Reshaping a minibinder against a DUF5082 family protein

A tryptophan sits on a helix of the target, a DUF5082 family protein from Ligilactobacillus ruminis, between a greasy patch and a stretch rich in lysine and arginine. The 63-residue starting binder lays two helices along this surface.

Target sequence: MSNKTDAITRTKSYRRKISRNRSNIQKKYVEISKLKRKIERLEKANSRLTSIRNSTYGAWSSDFNKIKSMRYKDFKGDQRTKFNNSLARIEHEAKLWENKTGDQSDKIRNKIVQLRNEVASRECDISNLRSMISIYESMVKTLEG

Starting binder: MDDFFRPLLDEQTDVVTDWVEDDDDDDDDEEEEELEEKLIELGDQAADILKEALAELLRRLES

Structure prediction before any mutation:
Amino acid sequence: MSNKTDAITRTKSYRRKISRNRSNIQKKYVEISKLKRKIERLEKANSRLTSIRNSTYGAWSSDFNKIKSMRYKDFKGDQRTKFNNSLARIEHEAKLWENKTGDQSDKIRNKIVQLRNEVASRECDISNLRSMISIYESMVKTLEG
Amino acid sequence: MDDFFRPLLDEQTDVVTDWVEDDDDDDDDEEEEELEEKLIELGDQAADILKEALAELLRRLES
Repeated sequence: MSNKTDAITRTKSYRRKISRNRSNIQKKYVEISKLKRKIERLEKANSRLTSIRNSTYGAWSSDFNKIKSMRYKDFKGDQRTKFNNSLARIEHEAKLWENKTGDQSDKIRNKIVQLRNEVASRECDISNLRSMISIYESMVKTLEG
Repeated sequence: MDDFFRPLLDEQTDVVTDWVEDDDDDDDDEEEEELEEKLIELGDQAADILKEALAELLRRLES
């Protein structure tokens, strides 16, 4: 009587732990799904940002170099100085935009790495929860006999 | 005048920050589409600014 009651109590406790761990696994899958969706959005954003950066600067740079090679036509004194200053400023601003846009792409890539690590951590948690469920199921089998 | 990319860069930074730091829940597809459209608009604005700067330089060479 006492041993049978103890076995029933212990079995109920293990079944509660199994149910809780299964619930936690489902929560982890939901979190992983959200993380993976965020990663997909960031990968798409980075691809578009990179495409915009490269196509815009590439086309501009080709045209700018043509104008730069023409700059010494019959300009005099102050006009030549002002034109050269305009060239230098425009080139500086274009390079600044390209460089800063590259920094923005790097921020997106770093976030993607962070999110991938969070997915891996949750996958590890699921593996551990499944191992514990397997142990509890074995204990229940032994008790029920 | 002074910084013809500065306002554009600030807006690009805000869009990227929203994507990176958005710790959201859902319906991210609609929000993502708005952010993506904004980024494309900003890229087109950058191309227009650069094209206008080159056109002005070319006009100066002809005068």

All structures and outcomes here are computed, and no experiment backs them. Each mutant is made from and compared with the template, the best design so far. Replacements are always in the binder.

Q: What happens with aspartate in place of both Val20 and Glu32, and tryptophan in place of Leu57?

A: The mutant is computed to be very unfavorable, and cannot be placed reliably. In the template, Val20 on the first helix touches target Ile108, while on the second Glu32 meets target Arg41 and Leu57 nestles among target Ile67, Phe83, Leu87 and Ile90. Charge or bulk could spoil such packing, but no replacement is isolated.

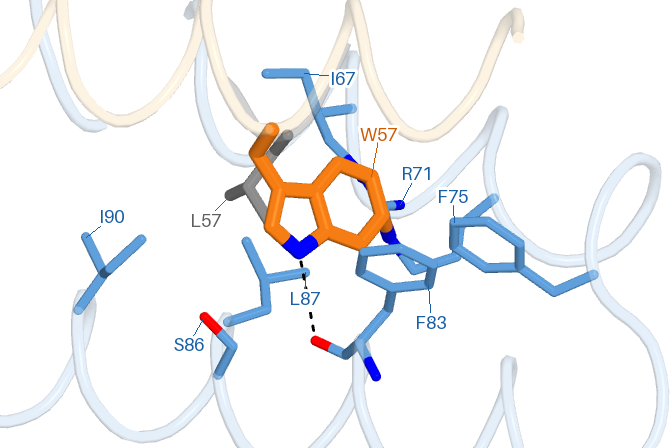
Tryptophan in place of Leu57 near target Ile67, Phe83 and Leu87, with the old side chain gray, the new orange and target residues blue. Throughout, dashed lines are the polar contacts of just the one model drawn; the description keeps to bonds found in a majority of the models.

Q: How about asparagine in place of Asp3, glutamate in place of Asp28 and isoleucine in place of Leu61?

A: This scores below the template. In the loops, Asn3 removes a like-charge pairing with target Glu93, and Glu28 gains salt bridges to target Arg37 and Arg41. Near the second helix's end, Ile61 trades target Met70 and Phe75 for Tyr72, which may outweigh those gains.

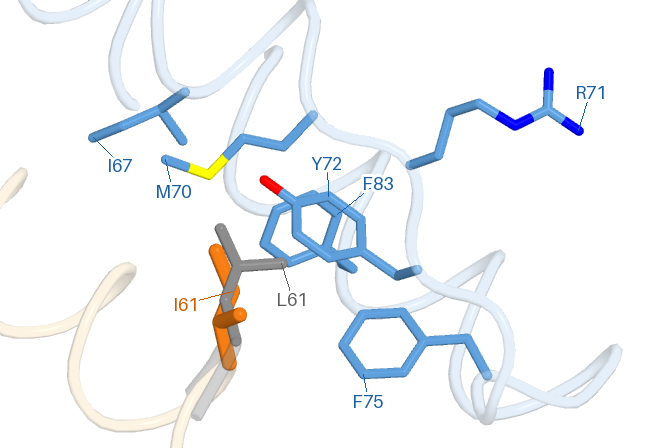
Isoleucine in place of Leu61, with target Met70, Tyr72, Phe75 and Phe83.

Q: What of tyrosine in place of Leu9, histidine in place of Thr13 and glutamine in place of Glu32?

A: The set is predicted to be neutral. On the first helix, Tyr9 keeps leucine's contacts with target Leu96, Trp97 and Lys100, and position 13 moves its hydrogen bond from target Gln104 to Lys107. Gln32 stays against target Arg41.

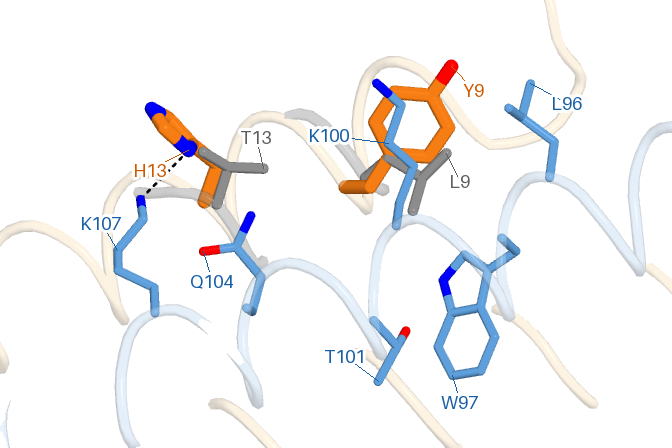
Tyrosine in place of Leu9 and histidine in place of Thr13, with target Trp97, Gln104 and Lys107.

Q: Can glycine stand in place of Thr13?

A: The mutant is expected to be a much weaker binder, with no trustworthy pose. Threonine's hydrogen bond to target Gln104 is impossible for glycine, but the histidine mutant managed without it. Glycine may offer too little contact or loosen the helix.

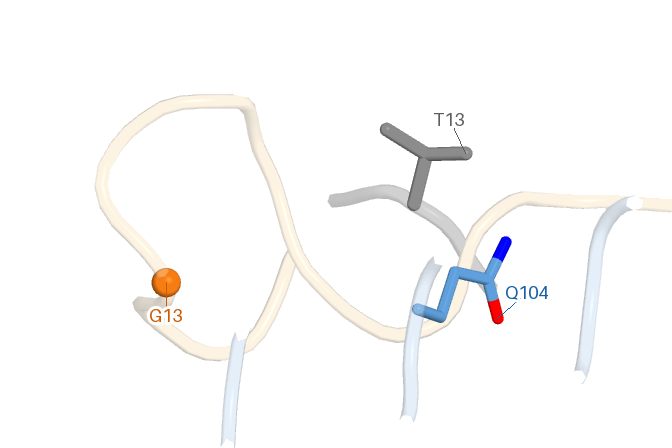
Glycine in place of Thr13, laid onto the template's pose beside target Gln104.

Q: What does phenylalanine do in place of Leu61?

A: It scores level with the template. The ring keeps target Phe75 and Phe83 and exchanges Met70 for Lys82, apparently an even trade.

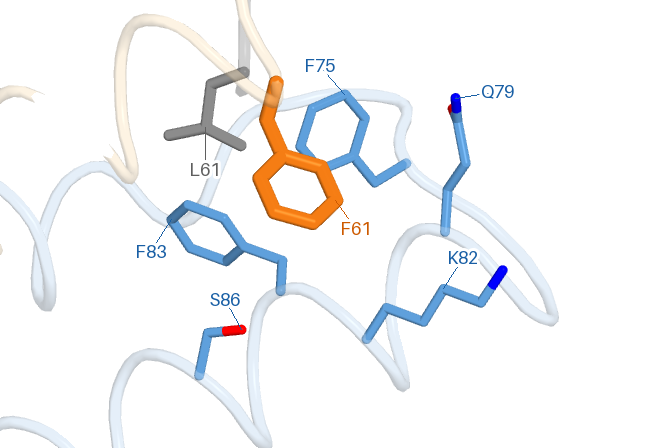
Phenylalanine in place of Leu61 near target Phe75, Lys82 and Phe83, with the old binder laid onto the new pose.

Q: And phenylalanine in place of Arg60, next door?

A: The predicted effect is neutral. Arginine's hydrogen bond to target Ser86 goes, while the ring rests on target Lys82 and Phe83. That bond seems dispensable.

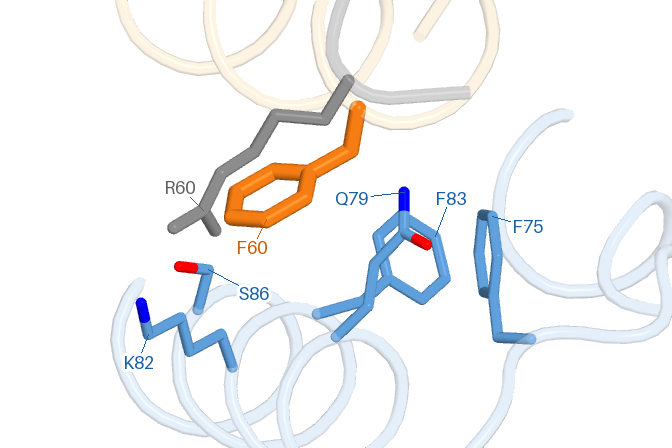
Phenylalanine in place of Arg60, with target Lys82, Phe83 and Ser86.

Q: Suppose serine goes in place of Gln12, and phenylalanine in place of both Leu54 and Leu61?

A: The mutant underperforms in silico. On the first helix, Gln12 hydrogen-bonds to target Trp97, Thr101 and Gln104, whereas the shorter serine reaches only Gln104. Phe54 adds target Ile67 and Ile90 to leucine's contacts but may crowd the patch. Since Phe61 alone is neutral, suspicion falls on the other two.

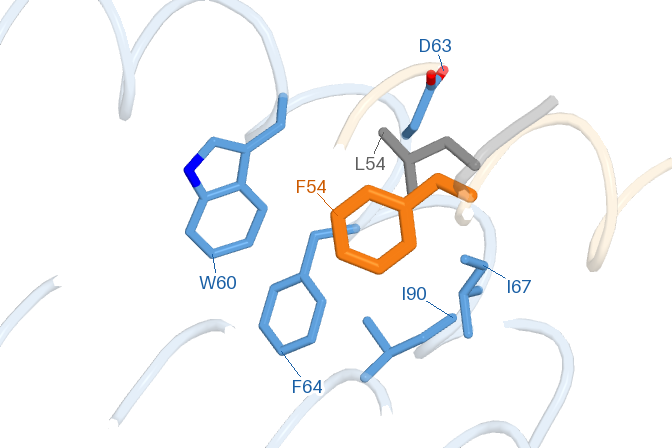
Phenylalanine in place of Leu54, with target Trp60, Phe64, Ile67 and Ile90.

Q: What follows from arginine in place of Glu36, proline in place of Ala47 and methionine in place of Leu54?

A: It scores far below the template, and its pose is uncertain. Glu36 forms salt bridges with target Lys44 and Arg48, which would probably repel arginine. Proline could kink the second helix where Ala47 grazes target Thr56, and methionine alters the residue lying on target Trp60. Their shares cannot be separated.

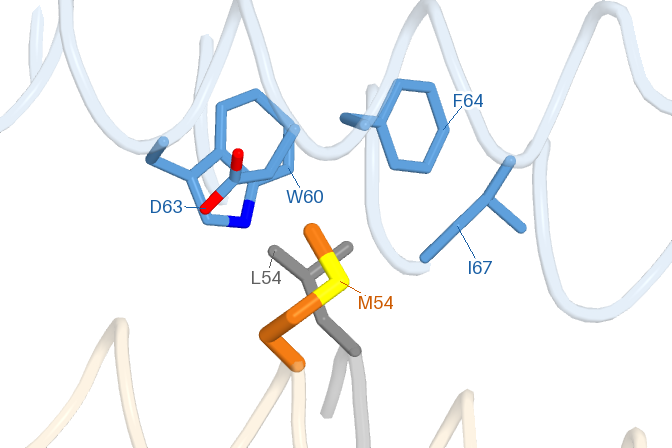
Methionine in place of Leu54, with target Trp60, Asp63 and Phe64.

Q: How does the binder fare with proline in place of Asp24, valine in place of Gly43 and serine in place of Ala46?

A: It outperforms the template by a wide margin in silico, and all three carry forward. In the connecting loop, Pro24 touches target Leu35, where aspartate had no steady partner. On the second helix, Val43 packs against target Leu49 and Ile52, plausibly filling space that glycine left empty, and Ser46 turns a simple contact with target Trp97 into a hydrogen bond. The pose also shifts, and binder Arg6 gains a salt bridge to target Glu93. The credit belongs to the set.

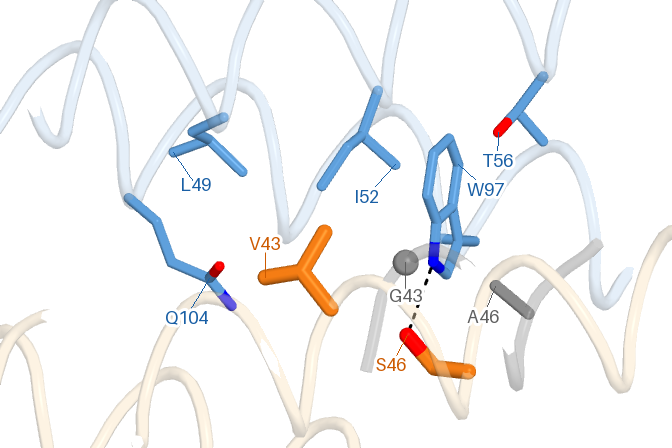
Valine in place of Gly43 and serine in place of Ala46, with target Leu49, Ile52 and Trp97.

Q: What about isoleucine in place of both Val16 and Leu54, with lysine in place of Leu61?

A: The score holds steady. Ile16 keeps valine's contacts on the first helix, while Ile54 holds target Trp60 and Phe64 but loses Ile67 and Ile90. Lys61 still lies on target Phe83 and hydrogen-bonds to the backbone of target Ile67 and Met70, perhaps accommodating its charge.

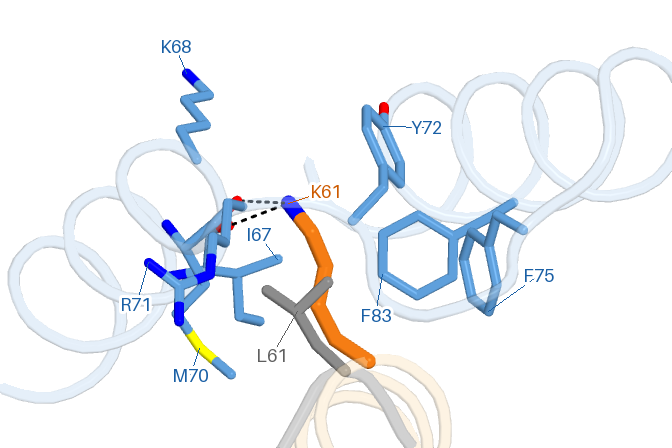
Lysine in place of Leu61, with target Ile67, Met70 and Phe83.

Q: On this template, what does phenylalanine do in place of Leu61?

A: Again it is predicted to be neutral. It gives up target Ile67 and Met70, but retaining Phe75 and Phe83 seems enough.

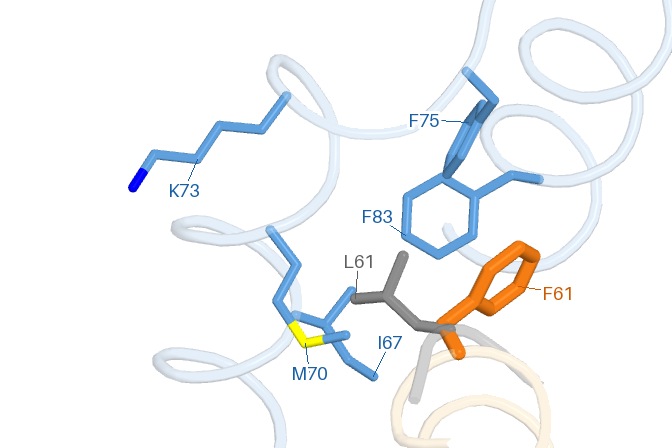
Phenylalanine in place of Leu61, with target Ile67, Met70, Phe75 and Phe83.

Q: What comes of leucine in place of Asp27, in the connecting loop?

A: This is predicted to be beneficial, and joins the template. Aspartate had no lasting contact, whereas Leu27 makes a backbone hydrogen bond to target Lys38. Binder Glu21 gains a salt bridge to target Lys107, though some other hydrogen bonds vanish. A backbone bond needs no leucine, so the gain may come from the acidic loop settling differently.

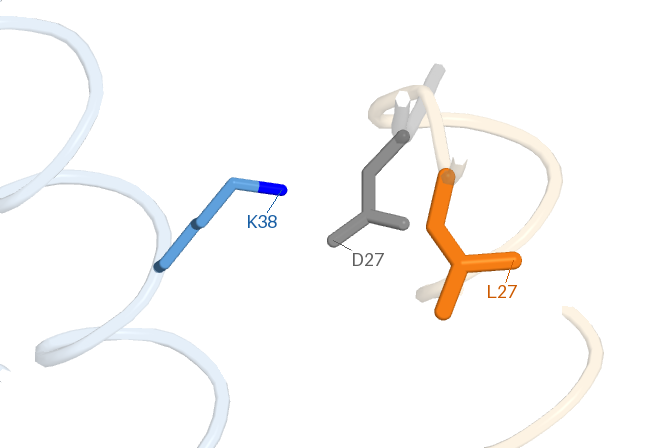
Leucine in place of Asp27, with target Lys38.

Q: What if glutamate goes in place of Asp18, glycine in place of Leu50 and tyrosine in place of Leu61?

A: A weaker binder is expected. Position 18, on the first helix, has no steady partner either way, and Tyr61 keeps target Phe75 and Phe83. The likeliest cost is on the second helix, where Leu50 lies against target Trp60, Ala94 and Trp97 and glycine only brushes Trp60.

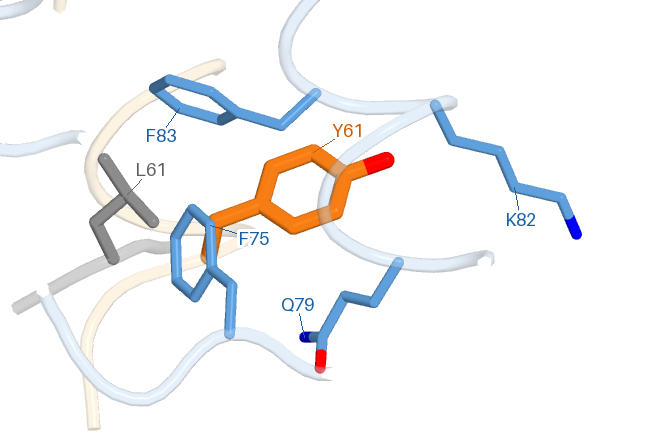
Tyrosine in place of Leu61 near target Phe75, Gln79 and Phe83, with the old binder laid onto the new pose.

Q: How does glycine do in place of Ala53, on the second helix?

A: It scores about the same. Alanine's contact with target Ile90 nearly disappears, suggesting that this methyl group contributes little.

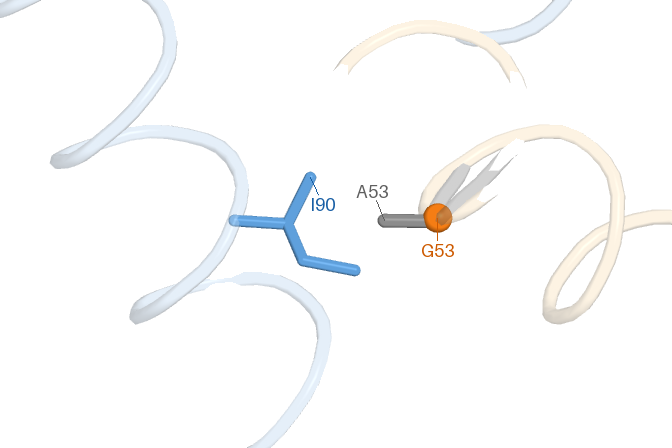
Glycine in place of Ala53, with target Ile90.

Q: And glycine in place of Leu50, by itself?

A: That is computed to be unfavorable. Packing against target Trp60, Ala94 and Trp97 is almost entirely lost. Binder Phe5 gains contact with Trp60, but apparently cannot make up for the cavity between the tryptophans.

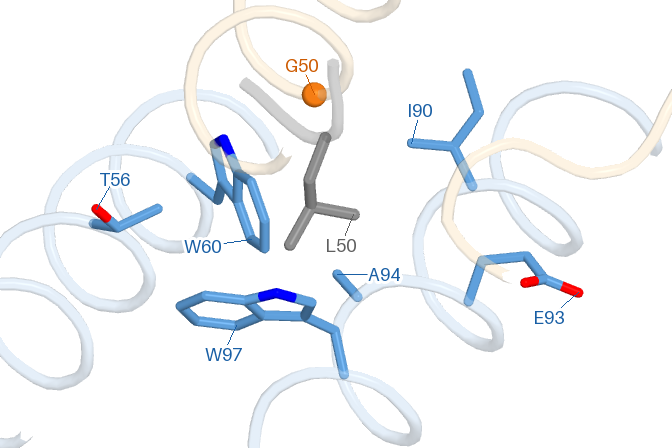
Glycine in place of Leu50, with target Trp60, Ala94 and Trp97.

Q: What results from histidine in place of Arg6, isoleucine in place of Leu54 and leucine in place of Glu62?

A: The predicted effect is neutral. On the first helix, His6 substitutes a hydrogen bond for the salt bridge to target Glu93. Ile54 keeps all of leucine's partners, and Leu62 touches target Met70 as glutamate did.

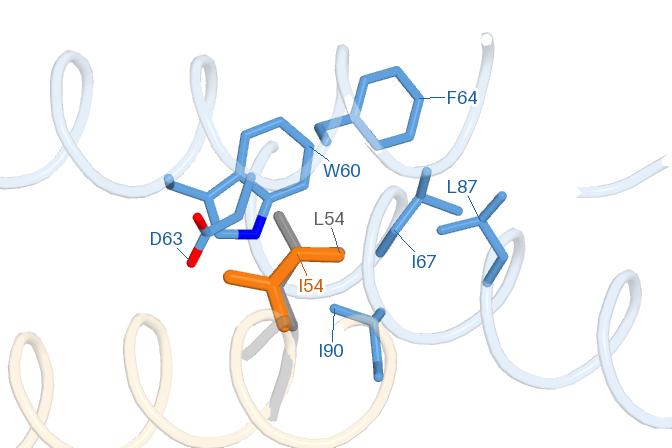
Isoleucine in place of Leu54, with target Trp60, Phe64, Ile67 and Ile90.

Q: What about phenylalanine in place of both Met1 and Leu57, with glycine in place of Leu50?

A: The combination underperforms in silico. At the chain's start, Phe1 keeps target Ile90 but loses Glu93, and Phe57 adds target Ile67 to leucine's contacts. Gly50 again pulls away from target Trp97 and could account for the decline alone.

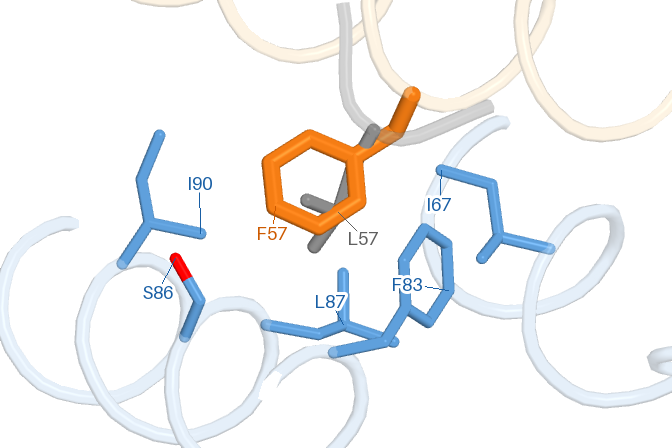
Phenylalanine in place of Leu57, with target Ile67, Phe83 and Leu87.

Q: Does valine in place of Lys51, on the second helix, matter?

A: It scores alongside the template. Valine keeps target Thr56 and adds Ala59, so lysine's charge seems unnecessary.

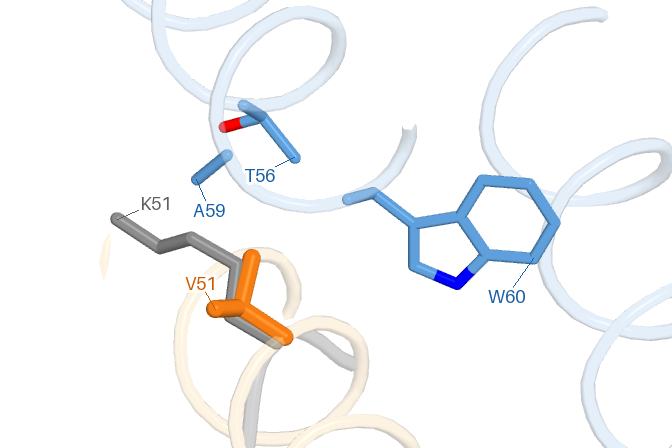
Valine in place of Lys51, with target Thr56 and Ala59.

Q: What does tyrosine do in place of Glu36?

A: It is predicted to be neutral. Salt bridges to target Arg41, Lys44 and Arg48 give way to packing against all three and a hydrogen bond to Arg48. Binder Asp29 and Glu32 pick up salt bridges to Arg41, perhaps compensating.

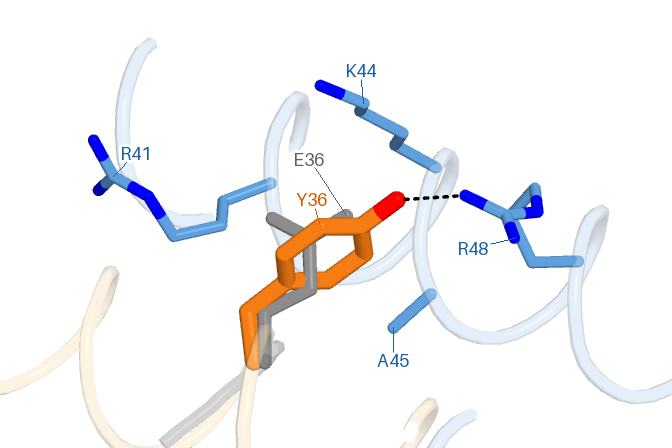
Tyrosine in place of Glu36, with target Arg41, Lys44 and Arg48.

The best design carries Pro24, Leu27, Val43 and Ser46. It scores far above the start, with a confidently predicted interface.

Final binder: MDDFFRPLLDEQTDVVTDWVEDDPDDLDDEEEEELEEKLIELVDQSADILKEALAELLRRLES

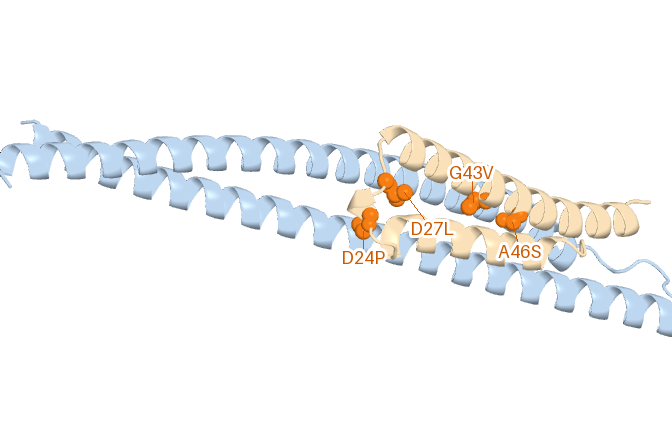
The whole final complex, with the target pale blue, the binder pale orange and side chains that differ from the start as orange spheres.

The predictions favor a hydrophobic stripe along the binder's second helix: leucine at 50 between target Trp60 and Trp97, leucine or isoleucine at 54, and leucine at 57 beside target Phe83. Valine at 43, serine at 46 and proline at 24 are favored as a group, and leucine over aspartate at 27. On the first helix, the favored design offers polar side chains at 12 and 13 to target Gln104. Facing the target's basic stretch, position 36 accepts glutamate or tyrosine, while positions 51, 53, 60 and 61 allow some variety.

The predictions most clearly disfavor glycine at 13 or 50. Proline within the second helix, arginine at 36, aspartate at 20 and tryptophan at 57 also merit caution, though each appears only alongside other replacements.